# Designing a minibinder for a CpXC domain-containing protein

The target is a CpXC domain-containing protein from Bacteroidia.

Target sequence: MYSNFICPKCRNALNVDRHVVFIVEKAEGTRGLLLMSAELGDYSIRNNPQIEIEEGERLEFYCPLCQTRLNVHYHPNLVRVLMVDEQDVESQVLFSRIVGQKSTYLIRDGKVEPFGFESSAYLDALM

Starting binder: QNDILDMLFDFLEENLAQLNKADKKLKKTKNPKKKKKYKKYKKELKEDIKLIMKVLNKFLNKIDDYMSGDERKAYRKRQKKFEKKVKKVLN

Backbone model:
Amino acid sequence: MYSNFICPKCRNALNVDRHVVFIVEKAEGTRGLLLMSAELGDYSIRNNPQIEIEEGERLEFYCPLCQTRLNVHYHPNLVRVLMVDEQDVESQVLFSRIVGQKSTYLIRDGKVEPFGFESSAYLDALM
Amino acid sequence: QNDILDMLFDFLEENLAQLNKADKKLKKTKNPKKKKKYKKYKKELKEDIKLIMKVLNKFLNKIDDYMSGDERKAYRKRQKKFEKKVKKVLN
Repeated sequence: MYSNFICPKCRNALNVDRHVVFIVEKAEGTRGLLLMSAELGDYSIRNNPQIEIEEGERLEFYCPLCQTRLNVHYHPNLVRVLMVDEQDVESQVLFSRIVGQKSTYLIRDGKVEPFGFESSAYLDALM
Repeated sequence: QNDILDMLFDFLEENLAQLNKADKKLKKTKNPKKKKKYKKYKKELKEDIKLIMKVLNKFLNKIDDYMSGDERKAYRKRQKKFEKKVKKVLN
């Protein structure tokens, strides 16, 4: 069972199999591809060889199709996508743009479901 | 839109180059521990190549409607070239 991950702006699906595809940008402007697991709480990633990603690094996340920036304005470290499950129920998925932070939040009907070992990091900002 | 396709082709090219490099080192290495390491790395590269090809195919199909005929033909020709290369190394 897996859900579709959707760009909030263009509403295209960003997942291929069990991976979600992003364009990312390092602080110095280097751009590359990042594939994240579509399984909430799984923090495995795959990136193209030309971009070296280090733990603790803050990346900019963009939709690979429409290139909109995916970070939210109300918190500097959170990225937002939409998720549609098998019953067509739409939720927001927020996760940290800091490499190695294991914090993911599923938001549906005003309720926040945290995932990951470091999920306490941003709960106050979402409650 | 062309940035994502160009990035995907670059990703494939690099992984194919690394696979070729790993192949050459595997054939020359006599140390059993290094042989096992290169075999594992080759397996990982092949899985990545399969995944990147799937991403390329999906995103090219999505972007196709927004391309000129000449641009579409060029990207489809490049896609076909990589499909042939990938089939050869994943056999």

Every structure and binding outcome here is computed, and none is measured.

## Helix 2 against the target's strands

Q: Binder V55 rests against target V16 and V21. Does V55Y damage predicted binding?

A: It does, severely. The tyrosine keeps both neighbours and reaches target P64, but binder F59 loses its hold on target V21 and P64. The large ring probably crowds a space suited to valine. The starting design stays.

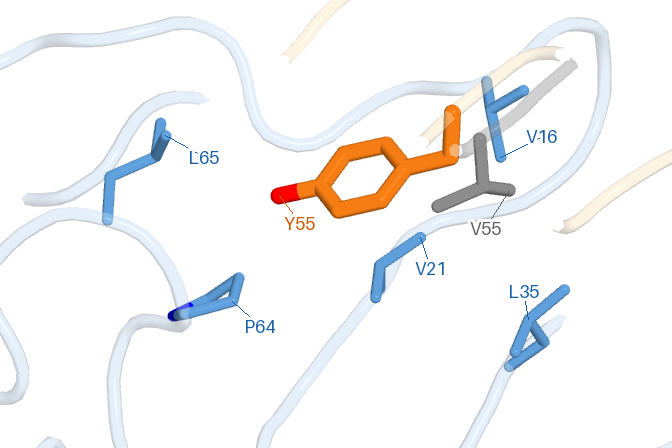
V55Y, with the old side chain in gray, the new one in orange, and target V16, V21, L35, P64 and L65 in blue. In every panel, a dashed line is a polar contact in that particular model; the text follows the consensus of the predictions, so the two can differ.

Q: Binder L51 lies against target H19 and L35. True or false: with L51K, predicted binding falls below that of the starting design?

A: True, it falls far below, and the mutation is dropped. The mutant has no reliably modelled position on the target, so its contacts cannot be read. Burying a charge beside nonpolar side chains is a plausible cost.

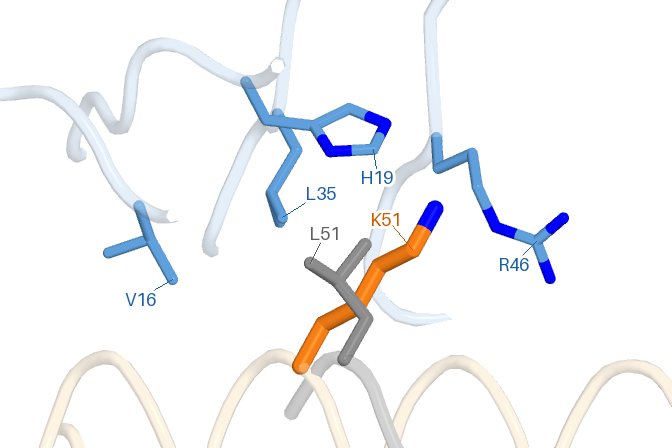
L51K beside target V16, H19, L35 and R46.

## Helix 1 and the loop around target P49

Q: Binder N15 only grazes target P49. Does N15W hurt or help predicted binding?

A: It helps. The tryptophan spreads across target L33, N47, N48 and P49, and binder E14 gains a hydrogen bond to target N48. The broad ring likely covers surface that asparagine leaves open between strands and loop. This mutant becomes the best design so far.

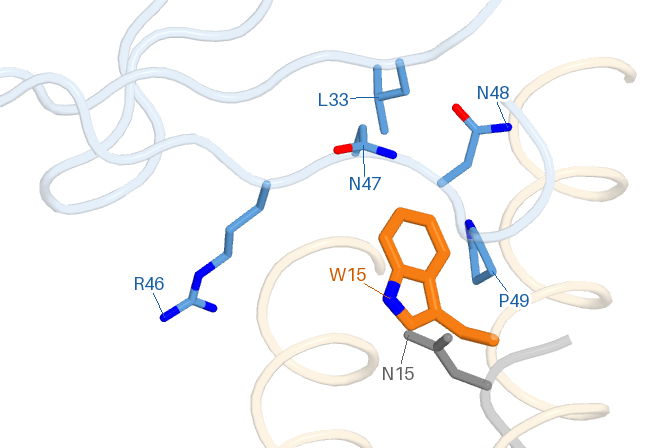
N15W beside target L33, R46, N47, N48 and P49.

Q: Binder E14 now lies along target N48, P49 and Q50, hydrogen bonding to N48 and the backbone of Q50. Is predicted binding enhanced by E14A?

A: No, it is diminished. Alanine touches only target Q50, and although binder D10 and F11 also pick up contacts there, they apparently cannot replace the glutamate's reach and hydrogen bonds. E14 stays.

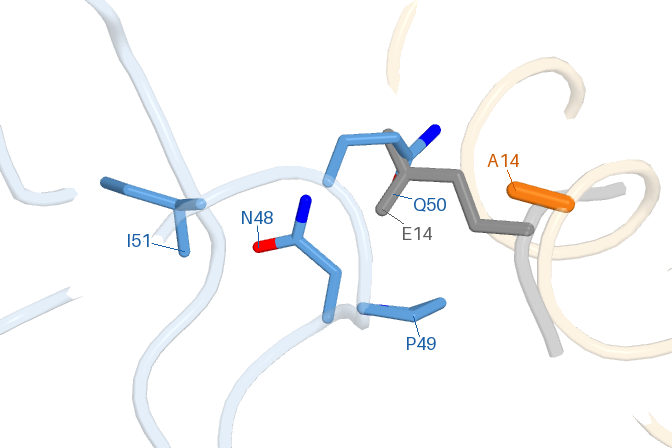
E14A beside target N48, P49, Q50 and I51.

## Helix 2 around target V16

Q: In the best design so far, binder L51 touches target V16, H19, L35 and R46. Does L51V damage modelled binding?

A: It doesn't; modelled binding improves. Valine keeps target V16, H19 and L35 but releases R46, which gains a salt bridge to binder E44 and closer contact with binder D48. The shorter side chain may preserve the nonpolar fit while letting the arginine settle among acidic partners. L51V is carried forward with N15W.

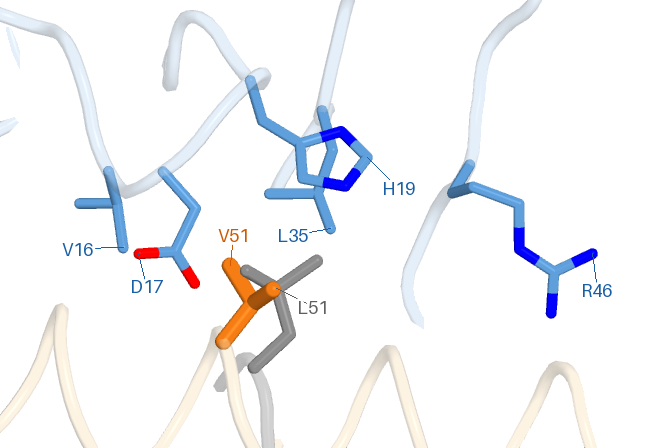
L51V beside target V16, D17, H19, L35 and R46.

Q: Binder K58 hydrogen bonds to the backbone of target A13 and N15. True or false: the K58H mutant is expected to bind less well than the best design so far?

A: True, it is expected to bind less well. Histidine leans on target V16 and loses those bonds. It probably lacks the length and flexibility that bring lysine's charged tip to the backbone carbonyls. K58 is kept.

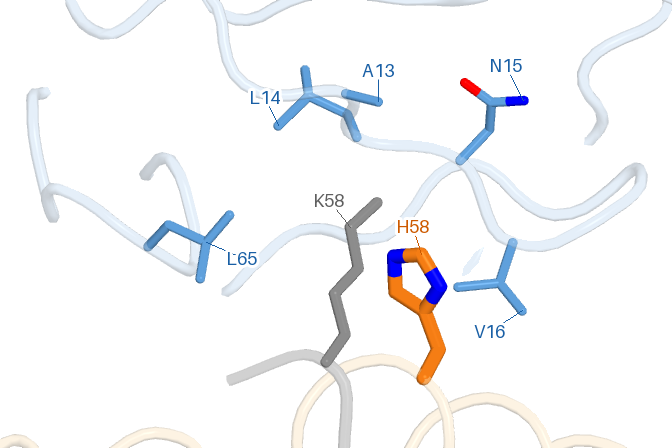
K58H beside target A13, L14, N15, V16 and L65.

## The contact face of helix 1

Q: With L51V in place, binder E14 still touches target P49 and Q50 and bonds to N48 and the Q50 backbone. Does E14A hurt or help in this setting?

A: It hurts predicted binding again. Alanine remains against target P49 and Q50, but its methyl group cannot accept hydrogen bonds. Merely touching this loop seems insufficient, and the glutamate stays.

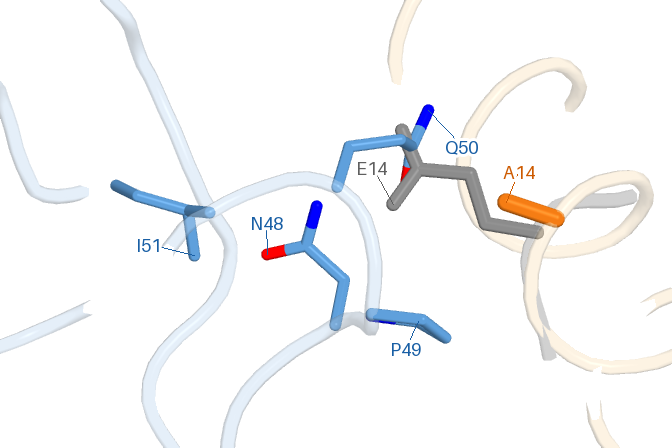
E14A in the design carrying L51V, beside target N48, P49, Q50 and I51.

Q: Binder F11 covers target R31, G32, L33 and N48. Does F11D enhance computed binding?

A: No, computed binding is greatly diminished. Aspartate hydrogen bonds to target N48 and the L33 backbone, yet most of the ring's packing disappears. Binder W15 also loses target L33, and binder E14 loses its bond to the target's Q50 backbone. The ring likely both covers the target and supports its neighbours, and it is retained.

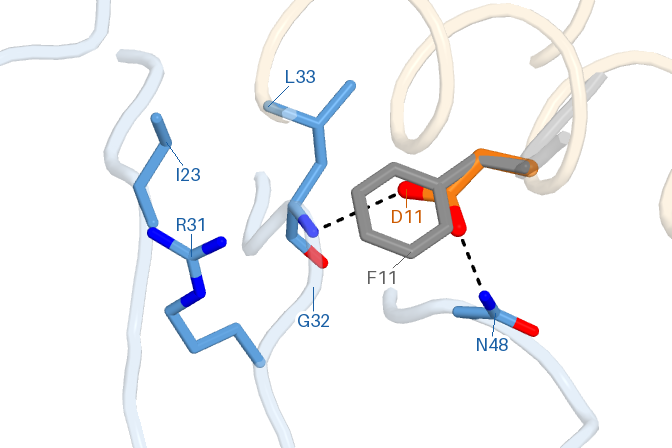
F11D beside target I23, R31, G32, L33 and N48.

Q: Binder M7 sits against target I23 and R31. Does M7L damage predicted binding?

A: It doesn't; predicted binding is stable. Leucine keeps target R31 but not I23, while binder D3 forms a salt bridge with that arginine. These changes may offset each other, or simply matter little. With no clear gain, M7 stays.

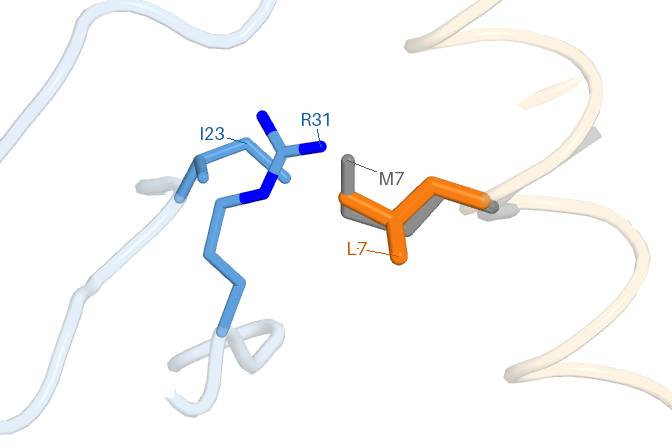
M7L beside target I23 and R31.

Q: Binder E14 meets the target's N48 to Q50 loop through packing and hydrogen bonds. True or false: E14L leaves modelled binding weaker than in the best design so far?

A: True, and by a wide margin. Leucine touches only target Q50 and makes no hydrogen bonds to the loop. Taken with alanine, this suggests that the position needs polar chemistry, which nonpolar bulk cannot replace. The mutation is discarded.

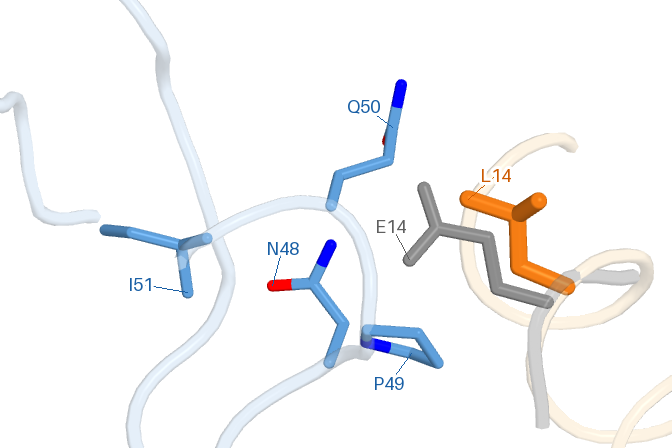
E14L beside target N48, P49, Q50 and I51.

## Target R46 and the binder's N-terminus

Q: Binder L45, on helix 2, just brushes target R46. Does L45N hurt or help predicted binding?

A: It hurts, so L45 stays. Asparagine makes no lasting target contact, and binder F11 loses target R31. The contacts do not readily explain the result; asparagine's low helix propensity may unsettle the binder itself.

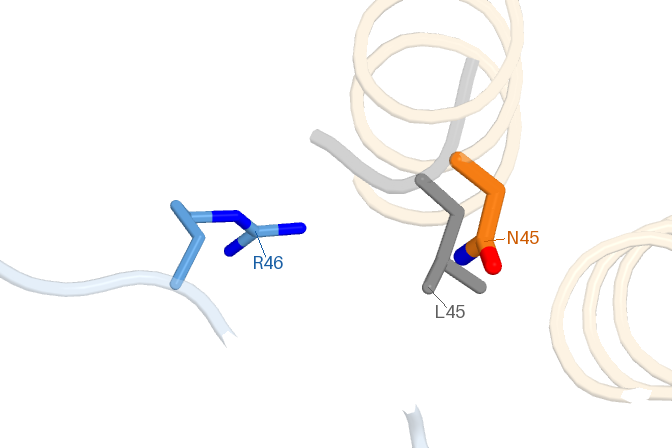
L45N near target R46.

Q: Binder I4, near the start of helix 1, touches target Q67. Is modelled binding enhanced by I4V?

A: No, it is essentially unaltered. Valine keeps target Q67 and adds P64. Both side chains are branched and nonpolar, and this site appears to accept either. I4 remains.

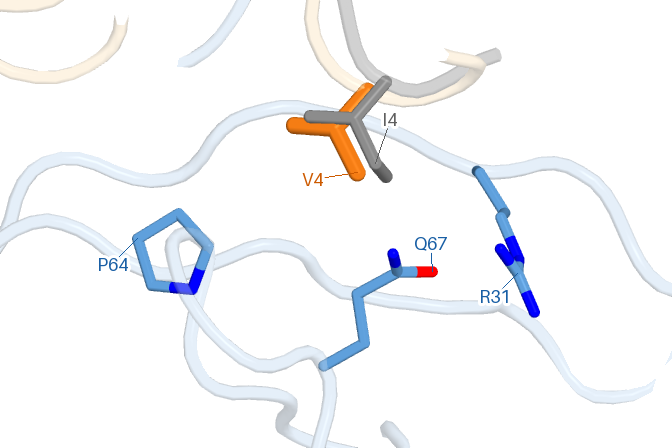
I4V beside target R31, P64 and Q67.

Q: Binder D3 has no persistent target contact in the best design so far. Does D3Q damage computed binding?

A: It doesn't; computed binding holds steady. Glutamine finds no regular partner either, which suggests that the charge here contributes little. The mutation is not carried forward.

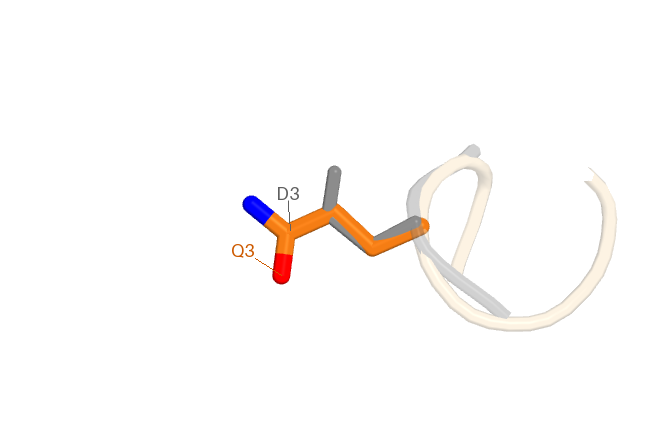
D3Q, with no target residue near enough to be drawn.

## Around target L33 and P64

Q: The ring of binder F11 lies over target R31, G32, L33 and N48. True or false: the F11I mutant is predicted to bind less well than the best design so far?

A: True, much less well. Isoleucine reaches only target N48, binder E14 loses its hydrogen bonds to the loop, and binder W15 again loses target L33. Since a charged and a nonpolar replacement fare similarly, the ring's size and flat shape are probably what count. F11 stays.

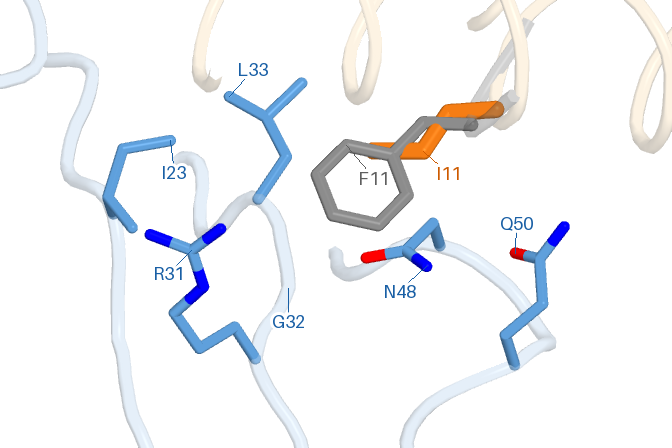
F11I beside target I23, R31, G32, L33, N48 and Q50.

Q: Binder L8 nestles against target L33. Does L8S hurt or help modelled binding?

A: It hurts. Serine hardly reaches target L33, and the binder shifts: its I4 moves onto target L33 and P64, while its F11 leaves target R31 and G32. The leucine likely helps seat helix 1, and it is kept.

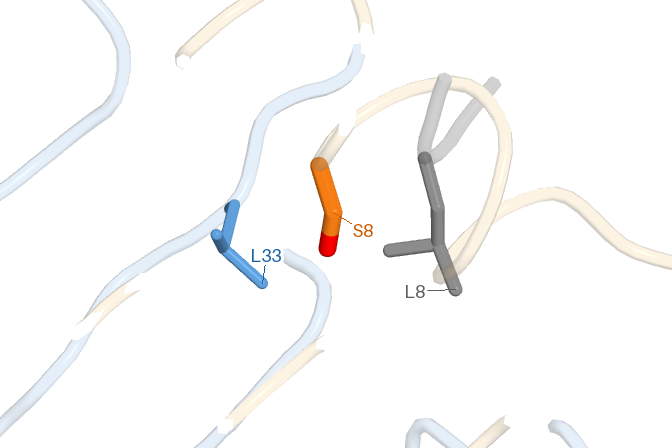
L8S beside target L33.

Q: Binder F59, on helix 2, rests on target P64 and L65. Is predicted binding enhanced by F59N?

A: No, it is about the same. Asparagine still touches target L65 and hydrogen bonds to the backbone of target P64. That bond may make up for the lost ring. The mutation is not adopted.

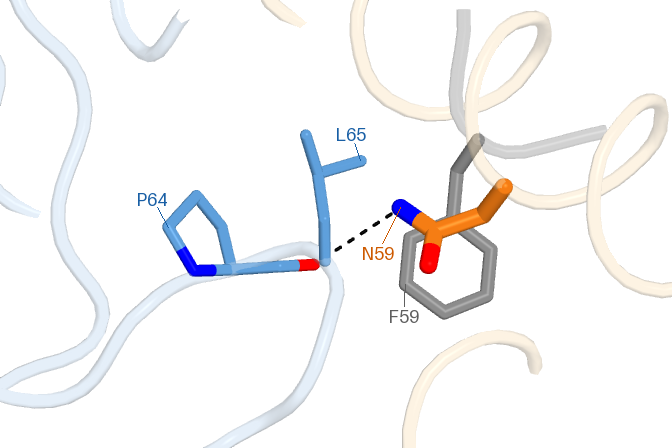
F59N beside target P64 and L65.

## The whole interface

The best design overall carries N15W and L51V. It is predicted to bind better than the starting design, with a confidently modelled interface.

Final binder: QNDILDMLFDFLEEWLAQLNKADKKLKKTKNPKKKKKYKKYKKELKEDIKVIMKVLNKFLNKIDDYMSGDERKAYRKRQKKFEKKVKKVLN

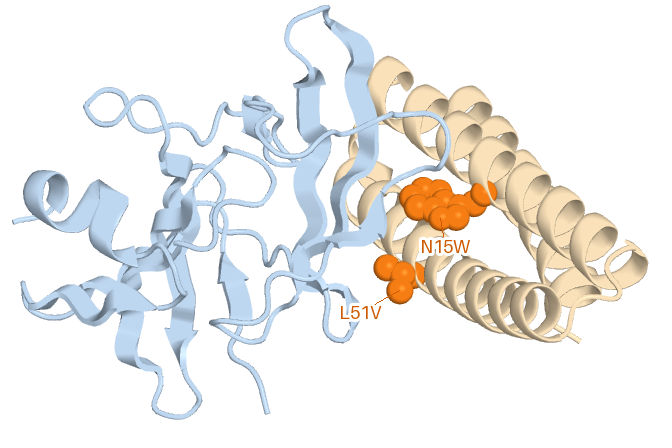
The final complex, with the target in pale blue, the binder in pale orange, and the side chains changed by N15W and L51V as orange spheres.

On binder helix 1, the predictions favor broad aromatic side chains at 11 and 15, spanning the target's L33 strand and N48 loop. They also favor leucine at 8 against target L33, and glutamate at 14 to hydrogen bond with target N48 and the Q50 backbone.

On helix 2, they favor compact nonpolar residues at 51 and 55, with valine fitting the patch formed by target V16, H19, V21 and L35. Lysine at 58 reaches the target backbone. Salt bridges from binder E44 and D48 to target R46, and from binder K54 to target D17, border this patch, though no mutant tests them directly.

Binder positions 3, 4, 7 and 59 each tolerate the one replacement tried. The predictions argue against a large ring at 55, lysine at 51, histidine at 58, a small polar residue at 8, a nonpolar one at 14, and removing the ring at 11. They also favor leucine over asparagine at 45, even though it scarcely meets the target.